Interviewer: The target is a head-tail adaptor protein from Eubacteriales.

Target sequence: MFYETKIEILQSPEDIPIKTIDADVQPYSGSVDFDYGLSLELSKRVFCDADTEISEELYCRIDTVYYKILDIKGWRDHMEIFLYECKRQVV

Starting minibinder sequence: NKKEEEEKLKEFIEKARKLVRFLMQLANDYVRMRERGLKSISPDYDVEGVREDAKEIAEKLLEVVKKVLGEDSEEAKELIEEIKKIQELL

Co-folded model of the target and the binder:
């Protein structure tokens, strides 16, 4: 598994990171659909080793850009993290 | 058929609850950042933009919840109350 990018895990945007992990960061141009025309667009998807300290309540920082964790899909030995970029989205 | 419709409503409720949790976190974090001073936040964290997005999503979610579930069920009342709390924080 080639996790070539370091990402920082934060409790909140104003805090120092609680840890740094190695991850595979991929551009993601998809949306999370909520029925009846409601959807939320995402900008990044991250693969990393399974880590119980990382949860949906946390933030990530990648190359100075902040992301809120929206969703995590767990697999046996790794997990997939879906990130909402913390800036004004075009609607 | 009735069974398929009930399953769709349960799935909608679960998705709505997940989005409410996400929005509540954004709202609470906004309030904390506002109380502690916005000038110390990185320029790459768009506090105003995130707040504006959260407001728009909450408003649309409220409309969709009322349309799909009405306002009388316990599930609808809980969701509507939580969304209104989010709107008050933002």
């Amino acid at each position: 598994m080639f996790y070539e990018t370091k990402i920082e895990i934060l409790q909140s945007p104003e805090d120092i990171p609680i840890k740094t992990i190695d991850a595979d960061v991929q551009p993601y141009s998809g949306s999370v659909d909520f029925d009846y025309g409601l959807s939320l667009e995402l900008s990044k998807r991250v693969f990393c080793d399974a880590d119980t300290e990382i949860s949906e309540e946390l933030y990530c920082r990648i190359d100075t850009v902040y992301y809120k964790i929206l969703d995590i899909k767990g697999w046996r030995d790794h997990m997939e993290i879906f990130l909402y970029e913390c800036k004004r989205q075009v609607v | 058929n009735k069974k398929e419709e009930e399953e769709k409503l349960k799935e909608f409720i679960e998705k709505a609850r997940k989005l409410v949790r996400f929005l509540m976190q954004l709202a609470n974090d906004y309030v904390r950042m506002r109380e502690r001073g916005l000038k110390s936040i990185s320029p790459d964290y768009d506090v105003e933009g995130v707040r504006e997005d959260a407001k728009e999503i909450a408003e649309k979610l409220l409309e969709v919840v009322k349309k799909v579930l009405g306002e009388d069920s316990e599930e609808a009342k809980e969701l509507i109350e939580e969304i209104k709390k989010i709107q008050e924080l933002l």

Designer: Every structure and binding change here is a computational prediction, not a measurement.

Interviewer: True or false: with Q to E at position 25, the binder is predicted to bind less well than the starting design.

Designer: False; it should bind about as well. In the binder's first helix, Q25 touches target E57 and hydrogen-bonds to target K68. Glutamate keeps only the E57 contact, so that bond seems dispensable. The starting design remains the incumbent.

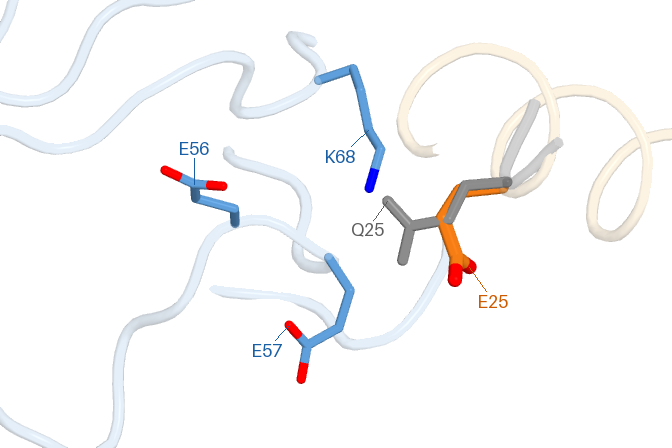
Q to E at binder position 25, with the old side chain gray, the new one orange, and target E56, E57 and K68 blue. Throughout, dashed lines are the polar contacts of just the one model drawn; the description keeps to bonds found in a majority of the models.

Interviewer: What do D to Q at position 46 and G to T at 49 do to complex formation?

Designer: They are predicted to disfavor it, and both are dropped. In the binder's loop, D46 hydrogen-bonds to the backbone of target C86 and R88, whereas glutamine only grazes target K87. T49, in the second helix, finds no steady partner. Lost loop bonds may explain it, but either substitution could be responsible.

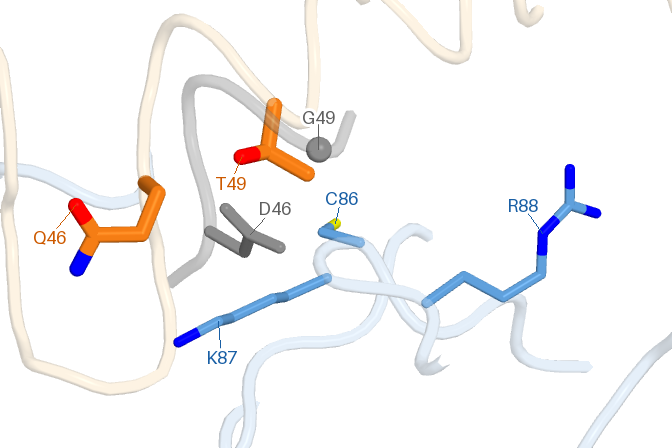
D to Q at 46 and G to T at 49, with target C86, K87 and R88.

Interviewer: Is D to F at position 29 neutral for binding?

Designer: No, it's predicted to be beneficial, and becomes the incumbent. This first-helix position trades a hydrogen bond to target Y59 for contact with target P13 and E14. An aromatic ring suits proline's nonpolar surface, and removing a negative charge near E14 may also help.

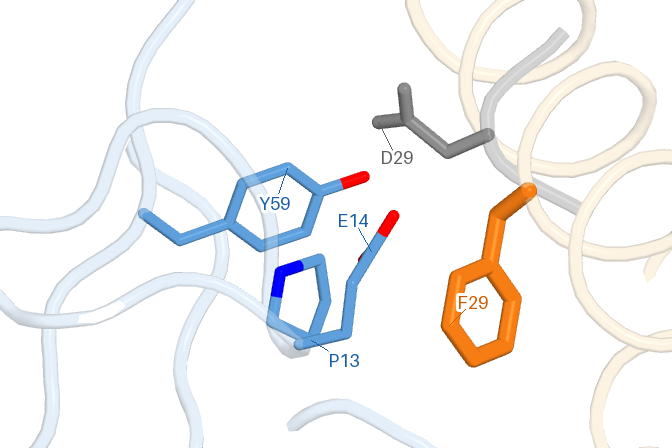
D to F at 29, with target P13, E14 and Y59.

Interviewer: Suppose we have R to H at position 32. Would the binder be poorer?

Designer: Yes, far poorer by prediction, so arginine stays. From the first helix, R32 hydrogen-bonds to target S12 and forms a salt bridge with target E14. Histidine is shorter and mostly uncharged, so probably cannot do the same, though the variant has no reliable placement to inspect.

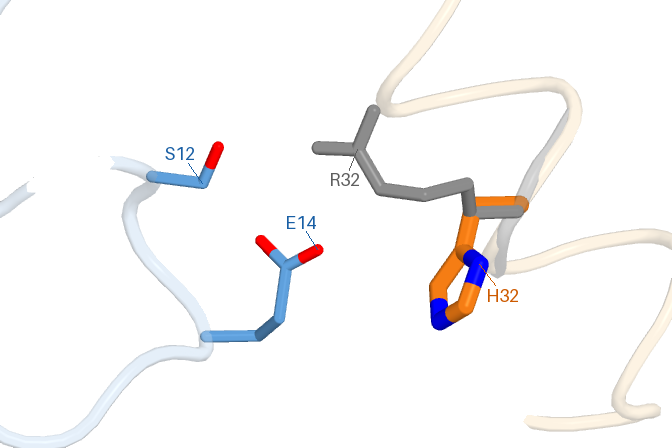
R to H at 32, laid onto the earlier design's pose, with target S12 and E14.

Interviewer: True or false: K to N at position 18 with V to N at 64 weakens predicted binding.

Designer: True, greatly, and both are discarded. In the incumbent, first-helix K18 pairs with the target's acidic E56 and D71, while second-helix V64 rests against target Y36 and L38. The asparagines remove a charge and a nonpolar surface together. The resulting complex is too uncertain to show which matters more.

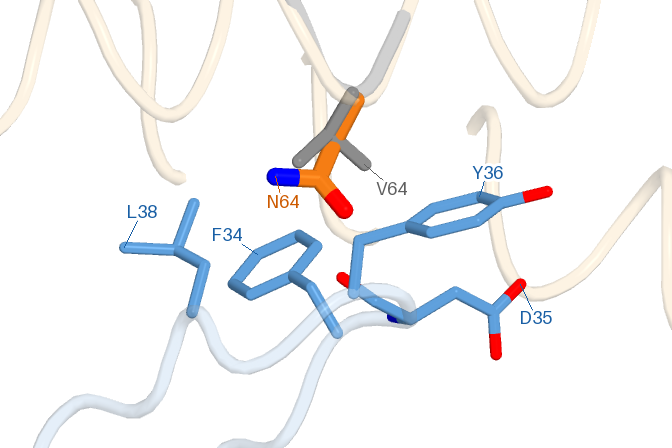
V to N at 64, laid onto the earlier design's pose, with target F34, D35, Y36 and L38.

Interviewer: What is the forecast for K to F at position 15?

Designer: Complex formation is predicted to be strongly disfavored, so lysine stays. K15, in the first helix, lies along target F34 and hydrogen-bonds to the backbone of target D33. A rigid ring cannot donate that bond and may fit badly, but without a trustworthy modelled complex this is only inference.

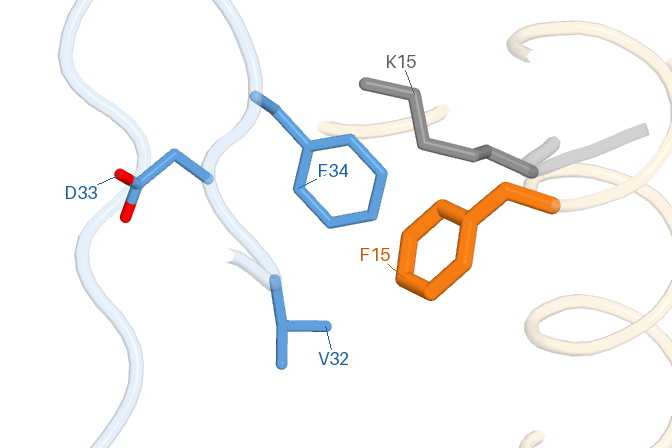
K to F at 15, with target V32, D33 and F34.

Interviewer: Is L to N at position 26 a neutral change?

Designer: No, it's predicted to help, giving a new incumbent. Leucine in this first-helix spot only brushes target Y59, while asparagine's amide hydrogen-bonds to it. Binder F22 also regains contact with target L40, so the benefit may be partly indirect.

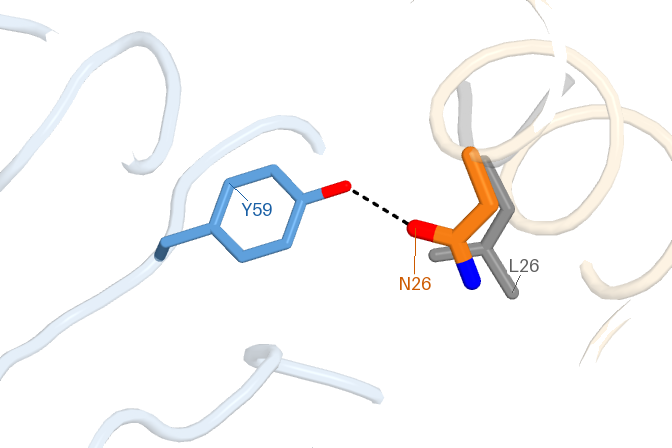
L to N at 26, with target Y59.

Interviewer: Suppose the design has F to V at position 22 and Q to V at 25. Would it bind more poorly?

Designer: Yes, much more poorly in the prediction, and neither is kept. The incumbent's F22, in the first helix, sits against target L40, K68, L70 and Y84, and Q25 hydrogen-bonds to the target's E57 backbone. Valine probably covers too little of that largely nonpolar patch and cannot make the side-chain bond. With no dependable pose, the effects remain entangled.

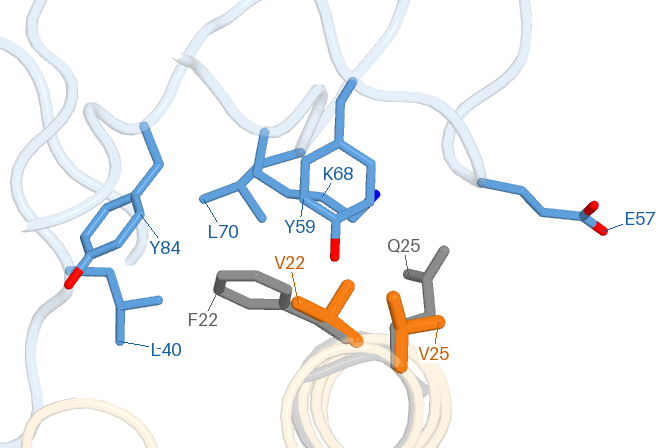
F to V at 22 and Q to V at 25, laid onto the earlier design's pose, with target L40, E57, Y59, K68, L70 and Y84.

Interviewer: True or false: R to K at position 34 with D to G at 44 lowers predicted affinity.

Designer: False; it is about the same, and the incumbent stands. Neither residue at first-helix position 34 steadily touches the target. In the loop, glycine gives up D44's salt bridge to target R88 and only skims K87 and R88, suggesting that bridge adds little.

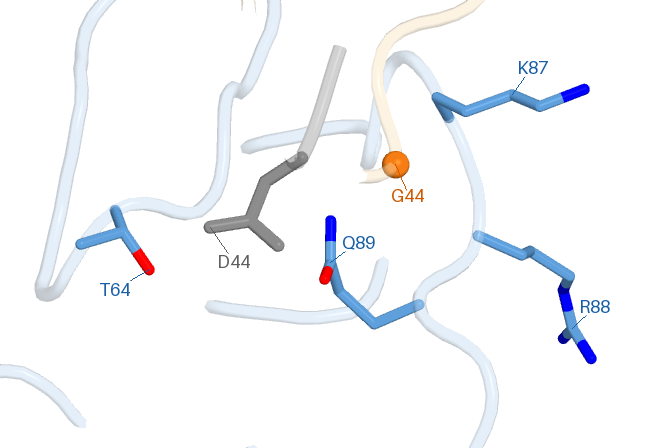
D to G at 44, with target T64, K87, R88 and Q89.

Interviewer: How does F to Y at position 29 affect complex formation?

Designer: It is predicted to disfavor it strongly, so phenylalanine stays. Tyrosine still touches target E14 but loses P13, and binder F22 loses target L40. The added hydroxyl may be hard to accommodate, displacing the ring from the proline.

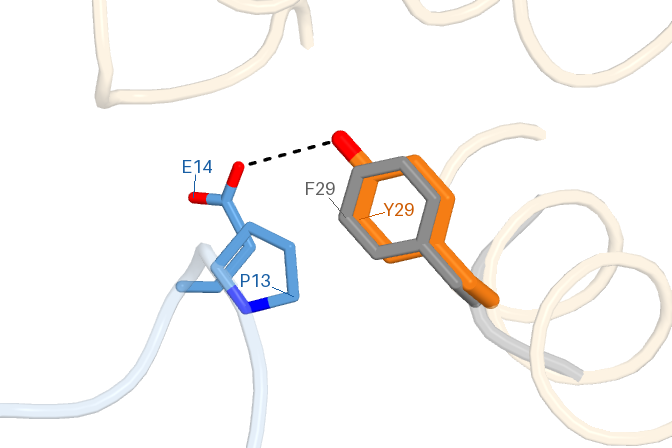
F to Y at 29, with target P13 and E14.

Interviewer: Is I to V at position 41 neutral?

Designer: Yes, predicted neutral, and the incumbent is unchanged. Both loop residues contact target P13, E14 and Y66, so the smaller branched side chain seems sufficient. Binder N26 loses its bond to target Y59 without evident cost.

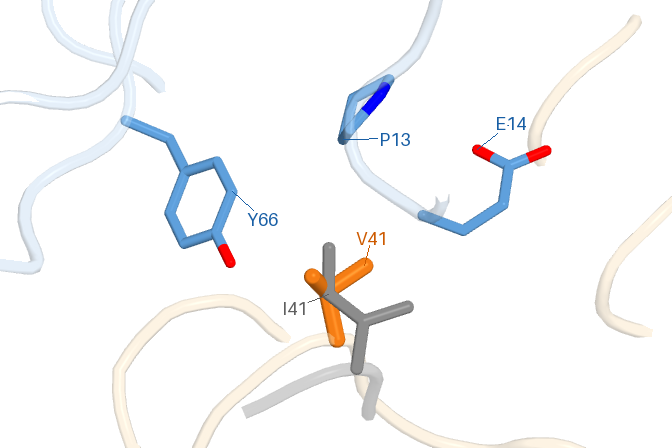
I to V at 41, with target P13, E14 and Y66.

Interviewer: Suppose F to I at position 22 comes with R to K at 32. Is the binder poorer?

Designer: Yes, it's predicted to be far poorer, and both are rejected. Lysine preserves the salt bridge to target E14. Isoleucine keeps target K68 and L70 but loses L40 and Y84. That points toward the missing ring, although neither substitution appears alone.

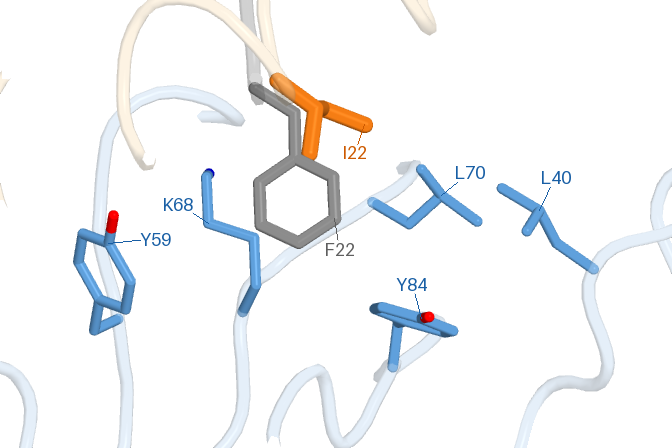
F to I at 22, with target L40, Y59, K68, L70 and Y84.

Interviewer: True or false: with K to Y at position 18, predicted binding falls below the incumbent's.

Designer: True, so lysine remains. Tyrosine hydrogen-bonds to target K68 and the backbone of E56 and I69, and touches L70. But the salt bridges to target E56 and D71 disappear, as do some contacts elsewhere. This acidic spot appears to prefer a positive charge.

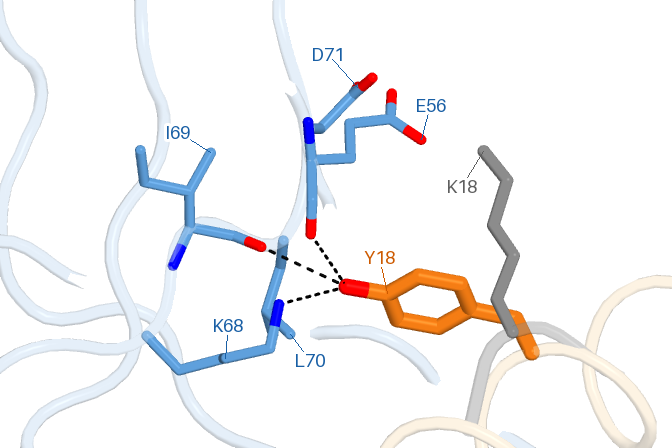
K to Y at 18, with target E56, K68, I69, L70 and D71.

Interviewer: What should R to Y at position 32 do to the complex?

Designer: Its formation is predicted to be disfavored, and arginine is retained. Tyrosine lies against target E14 but cannot form a salt bridge. As with histidine, the missing charge is a plausible cause.

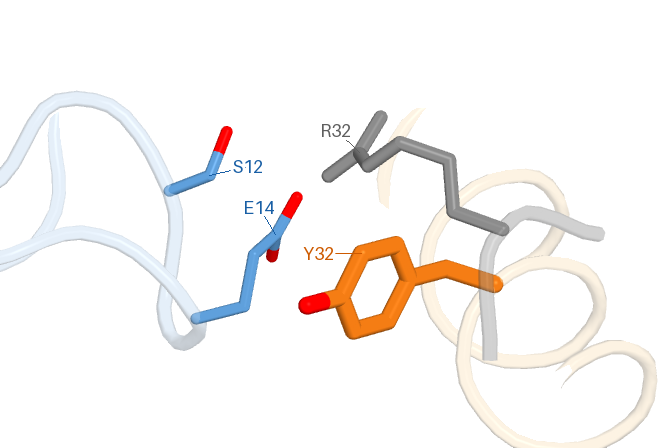
R to Y at 32, with target S12 and E14.

Interviewer: Are D to N at position 44 and V to Q at 50 neutral together?

Designer: No, they're predicted to be beneficial, and both enter the incumbent. N44 exchanges the bridge to target R88 for a hydrogen bond to target T64. In the second helix, V50 hardly reaches target K87, whereas the longer glutamine contacts C86 and K87 and bonds to the K87 backbone. Either amide could supply the gain, which comes despite binder N26 and D53 losing hydrogen bonds.

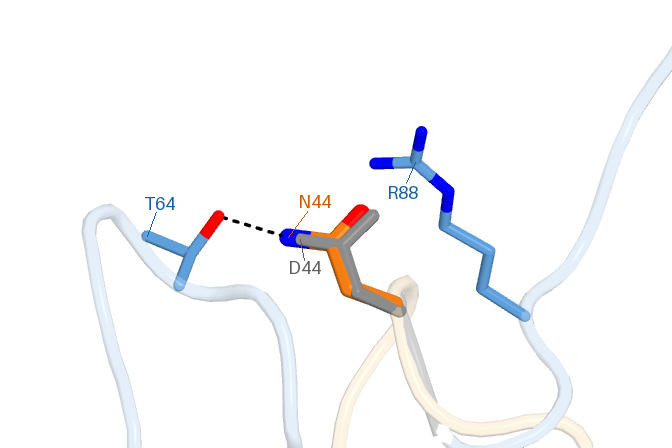
D to N at 44, with target T64 and R88.

Interviewer: Suppose R to S at position 36 is present. Would binding suffer?

Designer: No, it's predicted to be about as good, and the incumbent holds. First-helix R36 forms a salt bridge with target E14, while serine makes no lasting contact. Binder R32 already pairs with E14, perhaps making R36 redundant.

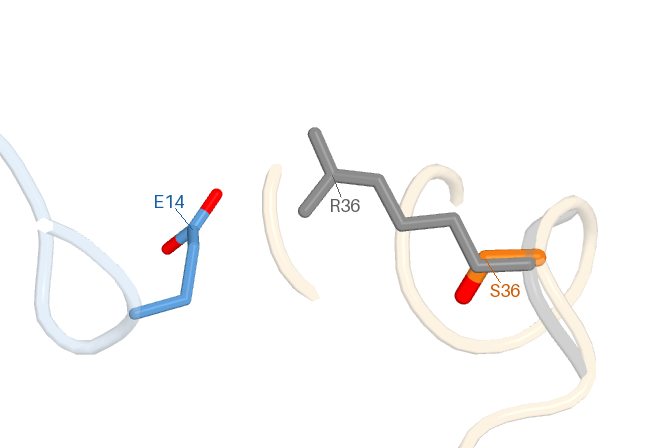
R to S at 36, with target E14.

Interviewer: True or false: R to Y at position 21 reduces predicted binding.

Designer: False; it should bind about as well, and is not adopted. This first-helix arginine only grazes target E56 and E57. Tyrosine settles against E57, but that contact apparently adds little.

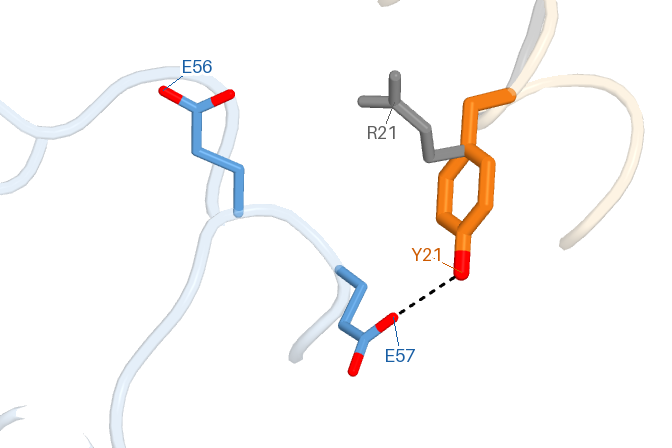
R to Y at 21, with target E56 and E57.

Interviewer: What is expected from L to I at position 61?

Designer: Complex formation is predicted to be essentially unaffected, so leucine stays. From the second helix, both isomers contact target F34 and L38, which seem to accept either nonpolar shape.

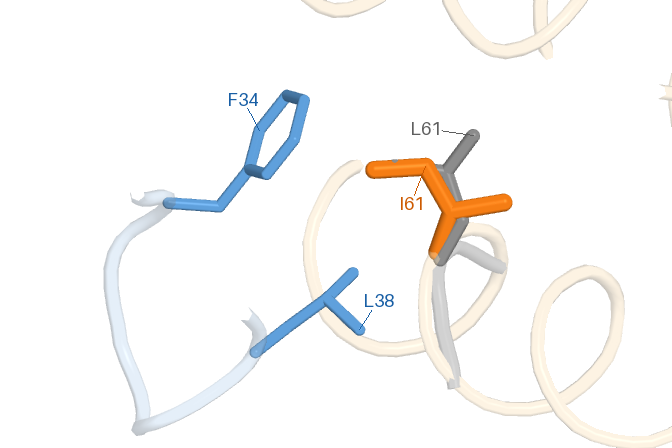
L to I at 61, with target F34 and L38.

Interviewer: Which design is best overall?

Designer: The one combining L to N at 26, D to F at 29, D to N at 44 and V to Q at 50. It is predicted to bind far better than the start, with a confidently modelled interface.

Final sequence: NKKEEEEKLKEFIEKARKLVRFLMQNANFYVRMRERGLKSISPNYDVEGQREDAKEIAEKLLEVVKKVLGEDSEEAKELIEEIKKIQELL

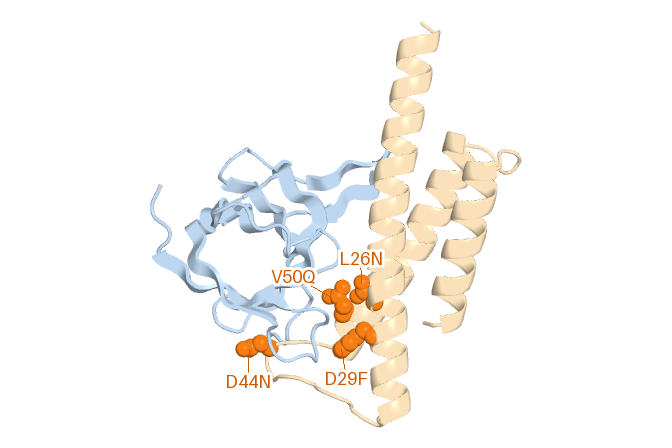
The final complex, with the target pale blue, the binder pale orange, and side chains that differ from the start as orange spheres.

Interviewer: What does this target want from a binder?

Designer: The predictions favor phenylalanine at binder position 29, against target P13, and probably at 22, against target L40, K68, L70 and Y84. They favor positive side chains where the target is acidic: K18 by target E56 and D71, and R32 by target E14. Binder K15 suits the target strand at D33 and F34. Nonpolar residues at 41, 61 and 64 cover the target's P13 and Y66, F34 and L38, and Y36, respectively.

Around the binder's loop, they favor keeping D46 and pairing N44 with Q50, reaching target T64 and C86 through Q89. N26 is also favored, although its bond to target Y59 does not persist. Positions 21, 25 and 36 tolerate the replacements tried alone.

The changes to avoid, by these predictions, are tyrosine at 29, a ring at 15, loss of charge at 18 or 32 and, on less direct evidence, a smaller aliphatic side chain at 22.